Nanobody mutations against an MmcQ/YjbR family DNA-binding protein

The binder, a nanobody, covered a mostly helical surface of an MmcQ/YjbR family DNA-binding protein from Bacteroidota, where hydrophobic side chains lay among glutamates and lysines. Every structure and outcome here was computed, and no binding was measured.

Target sequence: MSSNDNFRQIALSFAETTEVPHFEKHAFRSNKKIFATLIEESGLGVALLSQAEQYIFCKTDEKNIYPVPNKWGLKGATYLIVKNISKKLLKEILETAYQLSLQPAPAKSK

Starting nanobody: DVQLQESGGGLVQAGGSLRLSCAASGSTFRRYIVGWWRQAPGKEREFVARILSSGSSYLADSVKGRFTISIDSAENTLALQMNRLKPEDTAVYYCFAARRDIYWGQGTQVTVSS

Predicted starting complex, target first:
Amino acid sequence: MSSNDNFRQIALSFAETTEVPHFEKHAFRSNKKIFATLIEESGLGVALLSQAEQYIFCKTDEKNIYPVPNKWGLKGATYLIVKNISKKLLKEILETAYQLSLQPAPAKSK
Amino acid sequence: DVQLQESGGGLVQAGGSLRLSCAASGSTFRRYIVGWWRQAPGKEREFVARILSSGSSYLADSVKGRFTISIDSAENTLALQMNRLKPEDTAVYYCFAARRDIYWGQGTQVTVSS
Repeated sequence: MSSNDNFRQIALSFAETTEVPHFEKHAFRSNKKIFATLIEESGLGVALLSQAEQYIFCKTDEKNIYPVPNKWGLKGATYLIVKNISKKLLKEILETAYQLSLQPAPAKSK
Repeated sequence: DVQLQESGGGLVQAGGSLRLSCAASGSTFRRYIVGWWRQAPGKEREFVARILSSGSSYLADSVKGRFTISIDSAENTLALQMNRLKPEDTAVYYCFAARRDIYWGQGTQVTVSS
């Protein structure tokens, strides 16, 4: 089973999760929120984490888990080099992103 | 918000053991990523270990096989069992809890003499 297949299998294992294909990119949505994407051609995944969660997981393996280099990365979007991440760690990251997607948005001050 | 308090640091000879504890107040560890970082003098902070509420744990390669991380949800405490300690394990050890924000303890000194 390819590392891309492992990513897809794990993401789709979470309750009420669907896959939305779009060209080279596949998005995984919990309820109504996207929590992860995969670019199959490159094996590059993205997990939508909080900034705190991103920090912790990036420090686990900075070569293979690192922020997306844009404003989304500053908010927690995190690149995963899927073929270089163990199935166990991949499941932990994707489950974390999934659980975050179930939480209500933080209250705004204004 | 969660407040974190470390304990269990101290001086120990190489080959010895120590058990660090981190107590949480203000909130439970549930749904947090919790764990330990350390910082030796003149070095960058180094990840040591973390554990999810599911019990799934991850340890840095430098401590794997020697350290064990655990969580006691009934007592709302996090533990780090450190065995076969080496002088390079000397550092200030920080407890952390992460969810949307990251919370740190004050740190506890561990000194391993040769």

Residues are numbered sequentially along each chain, without an antibody numbering scheme. Each candidate added mutations to the running best, which at first was the starting nanobody.

The first candidate combined R50K in CDR2 with D101F in CDR3. The binder's Arg50 had formed a salt bridge with the target's Glu92, while its Asp101 only grazed the target's Ala52. Carrying both mutations, the binder was predicted to bind far worse than the running best. No reliable pose emerged. Lysine keeps the charge but lacks arginine's reach and broad hydrogen-bonding head, which may have mattered, although D101F could not be ruled out.

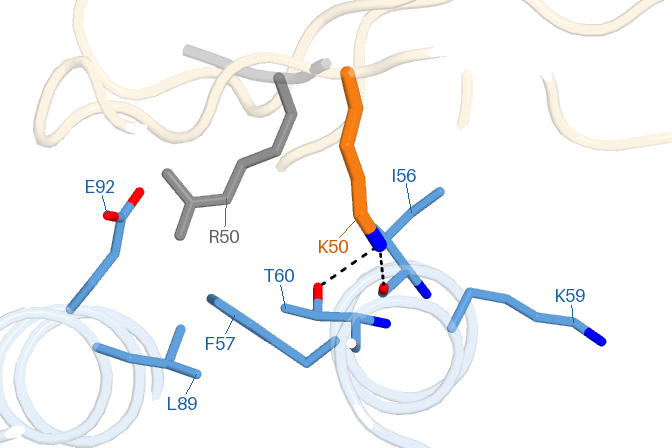
R50K near the target's Ile56, Phe57, Thr60 and Glu92, with the old side chain gray, the new one orange and target residues blue. In every panel, a dashed line is a polar contact in that particular model; only those that persist from model to model count as bonds in the text.

Next came S56K in CDR2 and R99L in CDR3. The binder's Ser56 had rested against the target's Glu92 and hydrogen-bonded to it, and its Arg99 had made a backbone hydrogen bond to the target's Ser50. Here the pair lowered predicted binding. Leu99 kept the backbone bond, but Lys56 sat close to the target's Lys91. Repulsion may have contributed, though neither mutation was isolated.

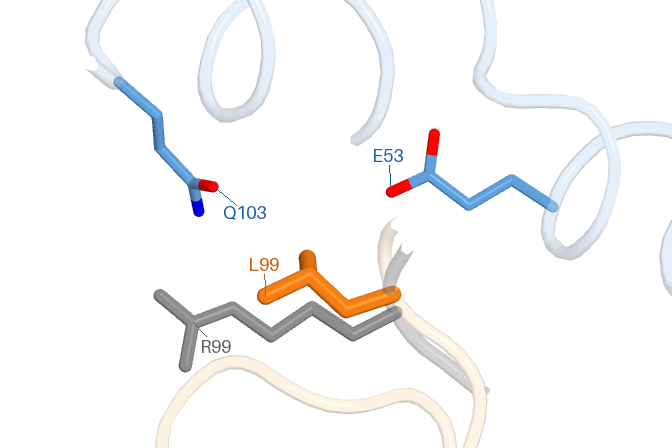
R99L with the target's Glu53 and Gln103.

A98Q changed a CDR3 alanine that lightly touched the target's Ala52 and Ile56. The model suggested that it would render the binder far less potent at binding the target than the running best. The complex had no dependable pose. The alanine probably occupied a space too tight for glutamine.

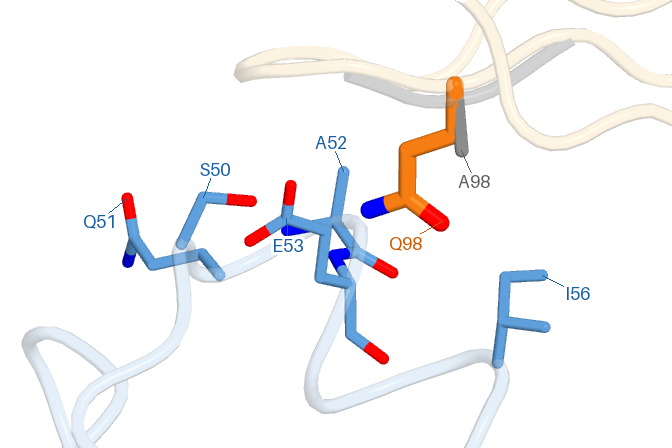
A98Q laid onto the earlier design's pose, with the target's Ala52, Glu53 and Ile56.

A98F replaced the same alanine and came with R100T. The binder's Arg100 had lain against the target's Leu100 and Pro106 and hydrogen-bonded to the backbone of its Pro104. With these mutations, the binder was expected to bind far worse than the running best. Again the pose was uncertain. Crowding at position 98 would agree with A98Q, but shortening Arg100 may also have hurt.

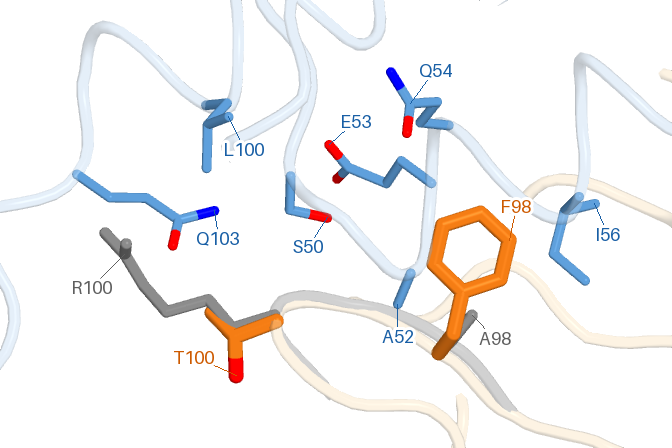
A98F and R100T laid onto the earlier design's pose, with the target's Ala52, Ile56, Leu100 and Gln103.

R31W in CDR1 was paired with S57T in CDR2. The binder's Arg31 had hydrogen-bonded to the target's Gln99, and its Ser57 had made a backbone hydrogen bond to the target's Lys88. Together the mutations raised predicted binding, and this candidate became the running best. Trp31 only brushed the target's Gln99 and Gln103, and Thr57 kept the backbone bond. Elsewhere, the binder's Arg50 and Ser54 gained hydrogen bonds to the target's Thr60 and Glu95 respectively, and its Ile102 settled against the target's Ala52. The benefit may have come from this reseating and could not be assigned to either mutation.

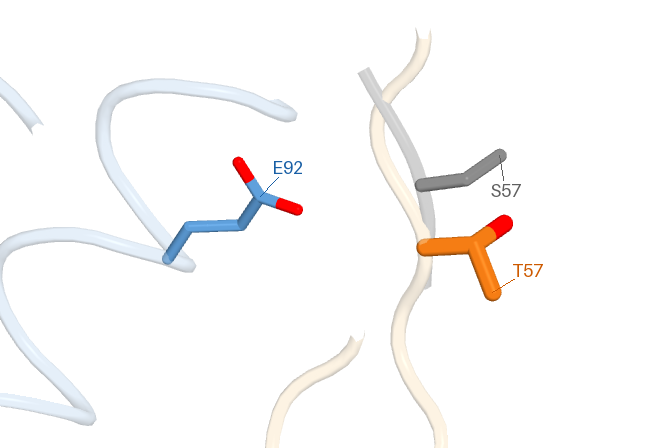
S57T with the target's Glu92.

R99N and D101Y both fell in CDR3. Arg99 had made its backbone bond to the target's Ser50 and leaned on the target's Gln103, while Asp101 skimmed the target's Ala52. In the model, the pair left the binder about as potent as the running best, and it was not kept. Asn99 preserved the backbone bond and Tyr101 made little contact, while the binder's Trp37 and Ile102 lost some packing. Neither original side chain seemed essential.

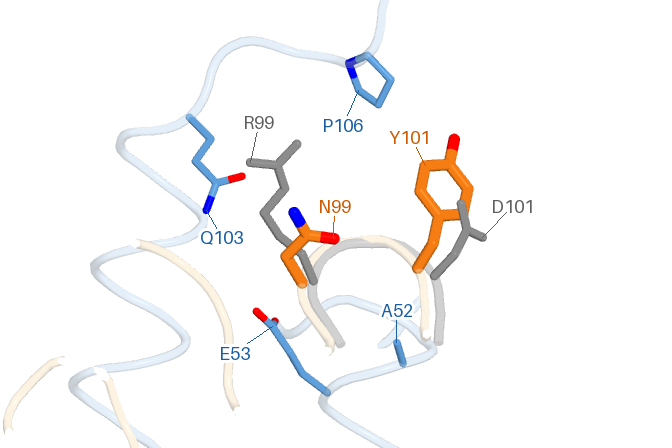
R99N and D101Y with the target's Ala52, Glu53, Gln103 and Pro106.

R100G removed the CDR3 side chain that reached the target's Leu100, Pro104 and Pro106. Carrying R100G, the binder was predicted to bind worse than the running best. Gly100 made a backbone hydrogen bond to the target's Glu53, and the binder's Arg99 moved onto Pro106, giving up the target's Ser50 and Gln103. Lost packing and a more flexible loop were plausible causes.

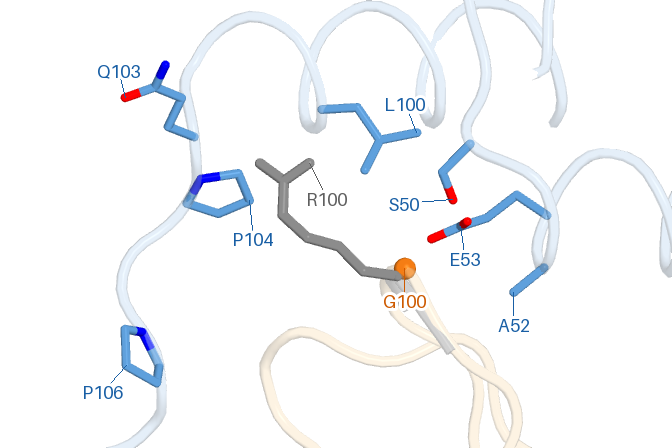
R100G with the target's Glu53, Leu100, Pro104 and Pro106.

Y32S replaced a CDR1 tyrosine that had no steady contact with the target. Here the mutation kept predicted binding roughly steady, and the running best was unchanged. Ser32 hydrogen-bonded to the target's Glu53, and the binder's Ile33 gained packing on the target's Ile56. However, the binder's Arg99 and Ile102 lost packing, so gains in CDR1 may have been offset in CDR3.

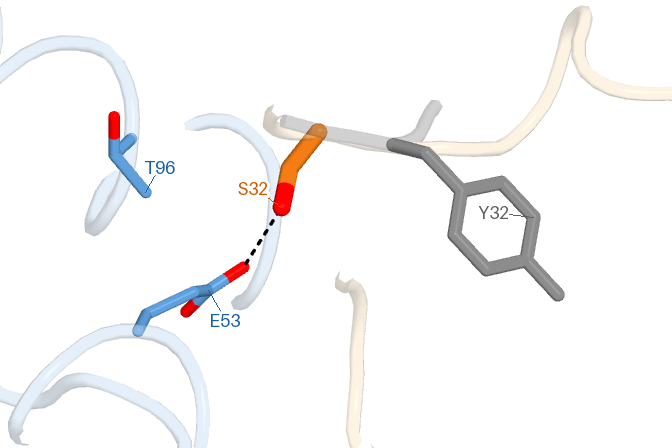
Y32S with the target's Glu53 and Thr96.

L52N changed a CDR2 leucine that had rested against the target's Glu92. It was predicted to make the binder more potent than the running best, and was carried forward. Asn52 hydrogen-bonded to the target's Glu95. The binder's Arg50 gained packing on the target's Ile56 and Glu92, and its Ser54 bonded to the target's Gln99, although some contacts disappeared, including the hydrogen bond from the binder's Ser56 to Glu92. An amide probably suited this acidic stretch of helix better than leucine, whose side chain cannot donate hydrogen bonds.

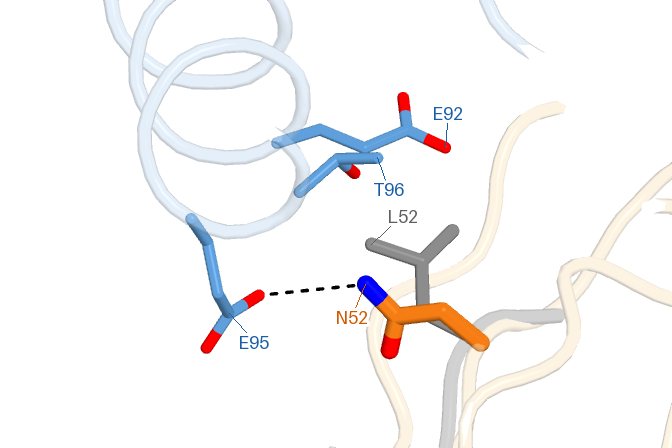
L52N with the target's Glu92, Glu95 and Thr96.

I102L altered a CDR3 residue that now only grazed the target's Ala52, Tyr55 and Ile56. With I102L, the binder was expected to bind much like the running best, and the mutation was set aside. Leu102 packed against Tyr55, and the binder's Ala98 against Ala52. This hydrophobic spot apparently accepted either isomer.

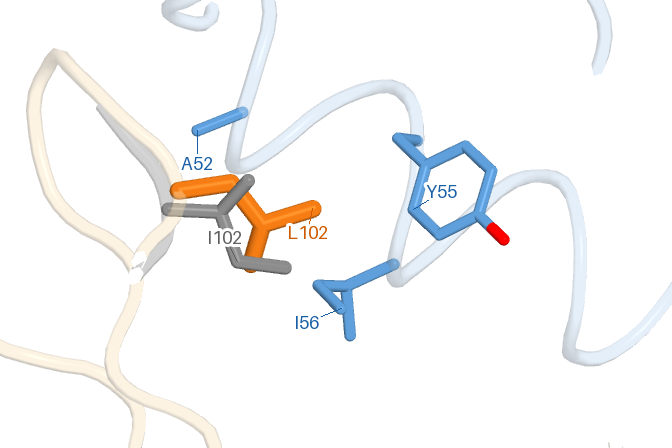
I102L with the target's Ala52, Tyr55 and Ile56.

S56K was then tried alone, with the binder's Ser56 in slight contact with the target's Lys91 and Glu95. Here it lowered predicted binding sharply. Lys56 barely reached the target's Glu92. The binder's Asn52 lost its hydrogen bond to Glu95 and packed against Glu92 instead, while its Ser54 lost the bond to the target's Gln99. The lysine seemed to disturb the polar contacts of CDR2 without supplying a strong one of its own.

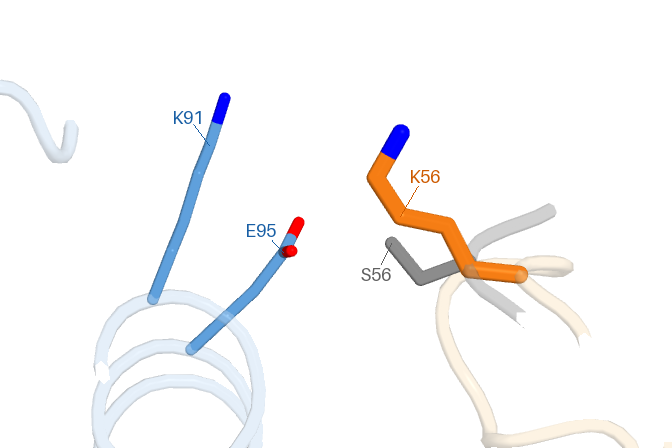
S56K with the target's Lys91 and Glu95.

I33F in CDR1 came with R99K in CDR3. The binder's Ile33 had packed against the target's Phe57, and its Arg99 had hydrogen-bonded to the target's Gln103 and, through its backbone, to Ser50. The model suggested that the pair would leave the binder far less potent than the running best. Phe33 touched the target's Ile56 and Phe57, and Lys99 kept only the backbone bond. The binder's Asn52 again lost the target's Glu95. The ring may have displaced CDR2, and the earlier tolerance of R99N made I33F the likelier cause, without proving it.

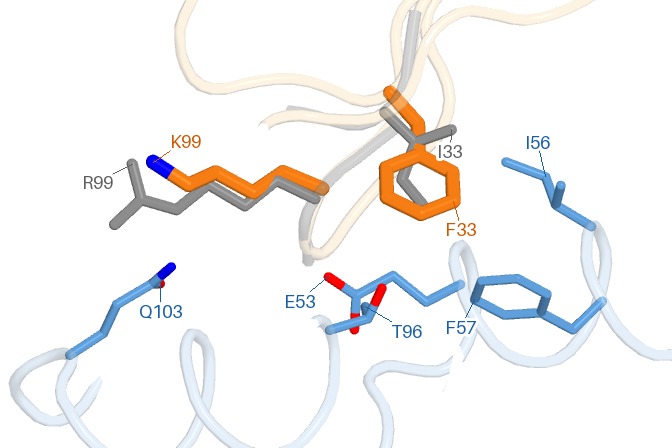
I33F and R99K with the target's Ile56, Phe57, Thr96 and Gln103.

S56R was combined with R100K. The binder's Ser56 had skimmed the target's Lys91 and Glu95, while its Arg100 lay on the target's Pro106 and bonded to the Pro104 backbone. Carrying both, the binder was predicted to bind about as well as the running best, which stayed in place. Arg56 packed against the target's Lys91 and Glu92 and formed a salt bridge with Glu95, whereas Lys100 made only glancing contacts. A gain may have balanced a loss. Positive charge alone therefore seemed insufficient to explain the S56K results.

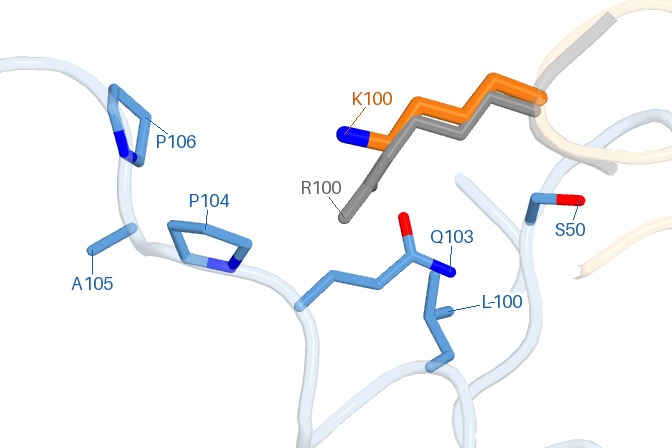
R100K with the target's Leu100, Gln103, Pro104 and Pro106.

D101L replaced the CDR3 aspartate that just touched the target's Ala52. Here computed binding held about steady, and the mutation was not kept. Leu101 was similarly peripheral, though the binder's Ile102 gained packing on Ala52. Since tyrosine had also been tolerated at position 101, R50K looked the more likely cause of the first candidate's drop.

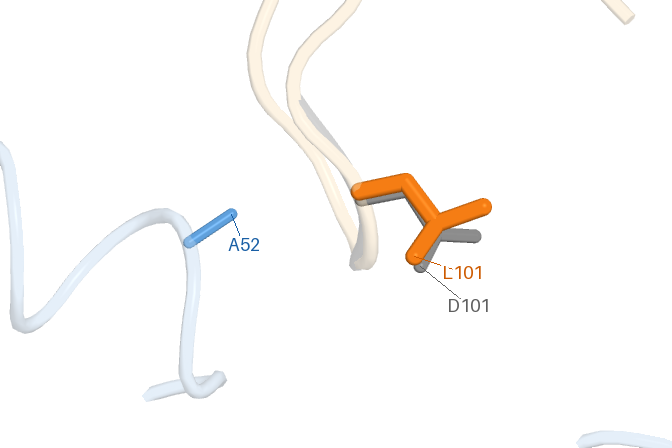
D101L with the target's Ala52.

A98R put arginine in place of the CDR3 alanine beside the target's Ala52 and Ile56. It was expected to render the binder far less potent than the running best. No trustworthy pose was found. Polar, aromatic and charged replacements had now all fared badly, the aromatic one in a pair, which pointed to size as the shared problem.

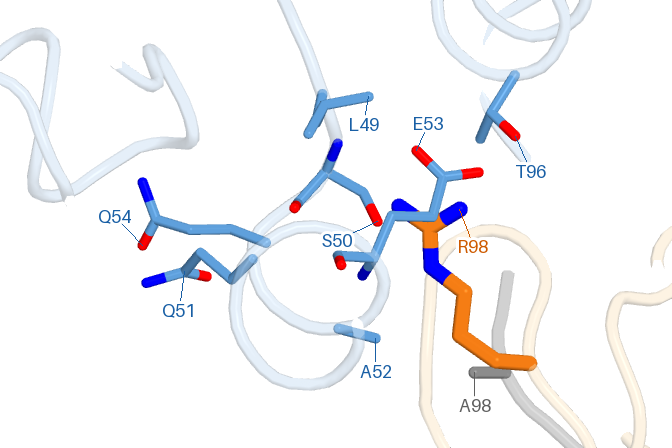
A98R laid onto the earlier design's pose, with the target's Ser50, Ala52, Glu53 and Thr96.

R100W exchanged the CDR3 arginine that contacted the target's Pro104 backbone and Pro106. With tryptophan there, the binder was predicted to bind like the running best, and did not replace it. Trp100 spread across the target's Ser50, Leu100, Ala105 and Pro106, while the binder's Ser54 lost its bond to the target's Glu95. Considered alongside R100G, this suggested that bulk mattered more than charge at this position.

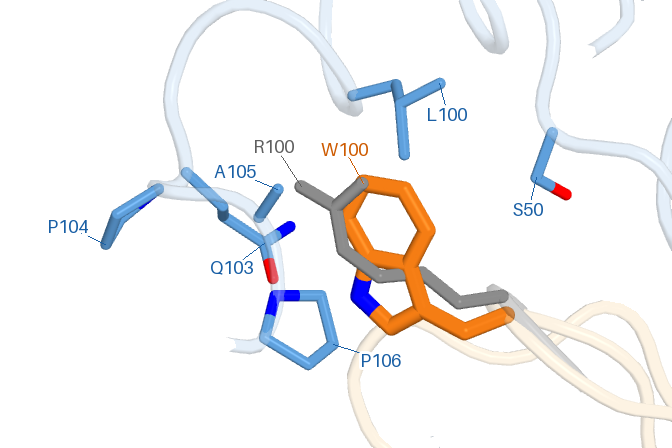
R100W with the target's Ser50, Leu100, Ala105 and Pro106.

Y32S was tried again, now with L52N present and the binder's Tyr32 still lacking any steady target contact. Here it raised predicted binding, giving a new running best. As before, Ser32 bonded to the target's Glu53 and the binder's Ile33 packed against the target's Ile56. This time the binder's Asn52 also gained hydrogen bonds to the target's Thr96 and Glu92 backbone, though its Trp31, Trp37 and Ser54 each gave up some contact. The smaller residue may have allowed a fit that asparagine at position 52 could exploit and leucine could not.

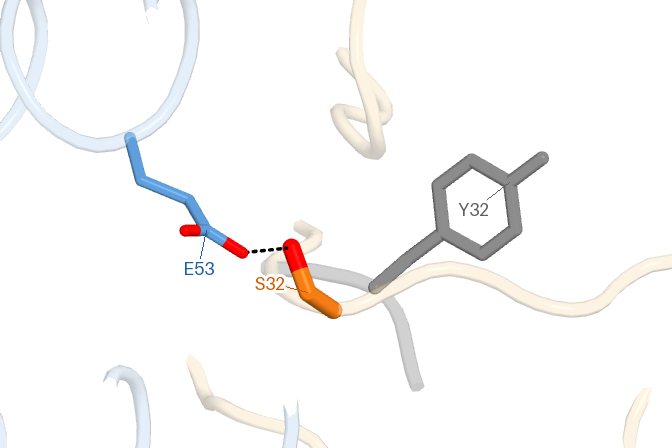
Y32S with the target's Glu53.

I33Y changed the CDR1 isoleucine, which by then sat against the target's Glu53, Ile56, Phe57 and Thr96. The model suggested that it would make the binder far less potent than the running best. Tyr33 kept much of the packing and hydrogen-bonded to the target's Glu92 and Thr96, but the binder's Asn52 lost its bonds to Glu92, Glu95 and Thr96. Despite small gains elsewhere, the ring appeared to crowd out a more useful polar network, as phenylalanine may have done.

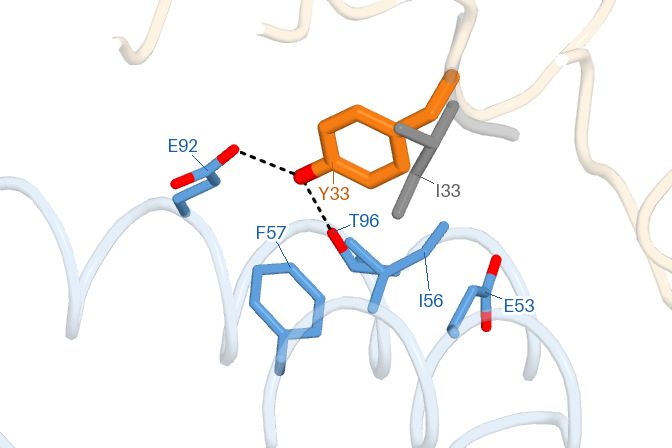
I33Y with the target's Ile56, Phe57, Glu92 and Thr96.

The best design overall carried R31W, Y32S, L52N and S57T. It had a confidently modelled interface and was predicted to bind far better than the starting nanobody.

Final sequence: DVQLQESGGGLVQAGGSLRLSCAASGSTFRWSIVGWWRQAPGKEREFVARINSSGSTYLADSVKGRFTISIDSAENTLALQMNRLKPEDTAVYYCFAARRDIYWGQGTQVTVSS

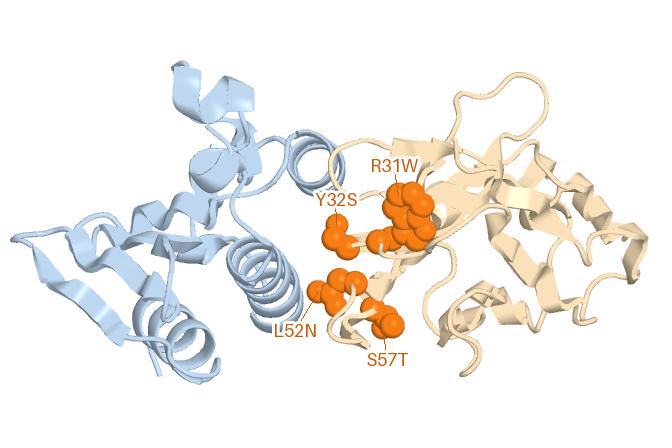
The whole final complex, with the target pale blue, the binder pale orange and the side chains that differ from the start as orange spheres.

The predictions favored a binder that met the target's hydrophobic Ile56 and Phe57 with a compact side chain such as Ile33, and its Glu92, Glu95 and Thr96 with hydrogen-bonding partners, above all Asn52. With that asparagine present, a small polar residue at binder position 32 suited the target's Glu53. The binder's Arg50, which bridged to Glu92 and bonded to the target's Thr60, looked worth keeping, as did Trp31 and Thr57, which were only tested together. Its Tyr58, Phe96 and Ile102 supplied further packing.

Binder position 100 appeared to need a large side chain near the target's Leu100 and Pro106. Position 99 kept its backbone bond across several side chains, and position 101 accepted very different ones. The predictions argued against anything larger than alanine at 98, aromatic rings at 33, lysine at 56, glycine at 100 and, less certainly, lysine at 50. New contacts were a poor trade when they cost Asn52 its hydrogen bonds.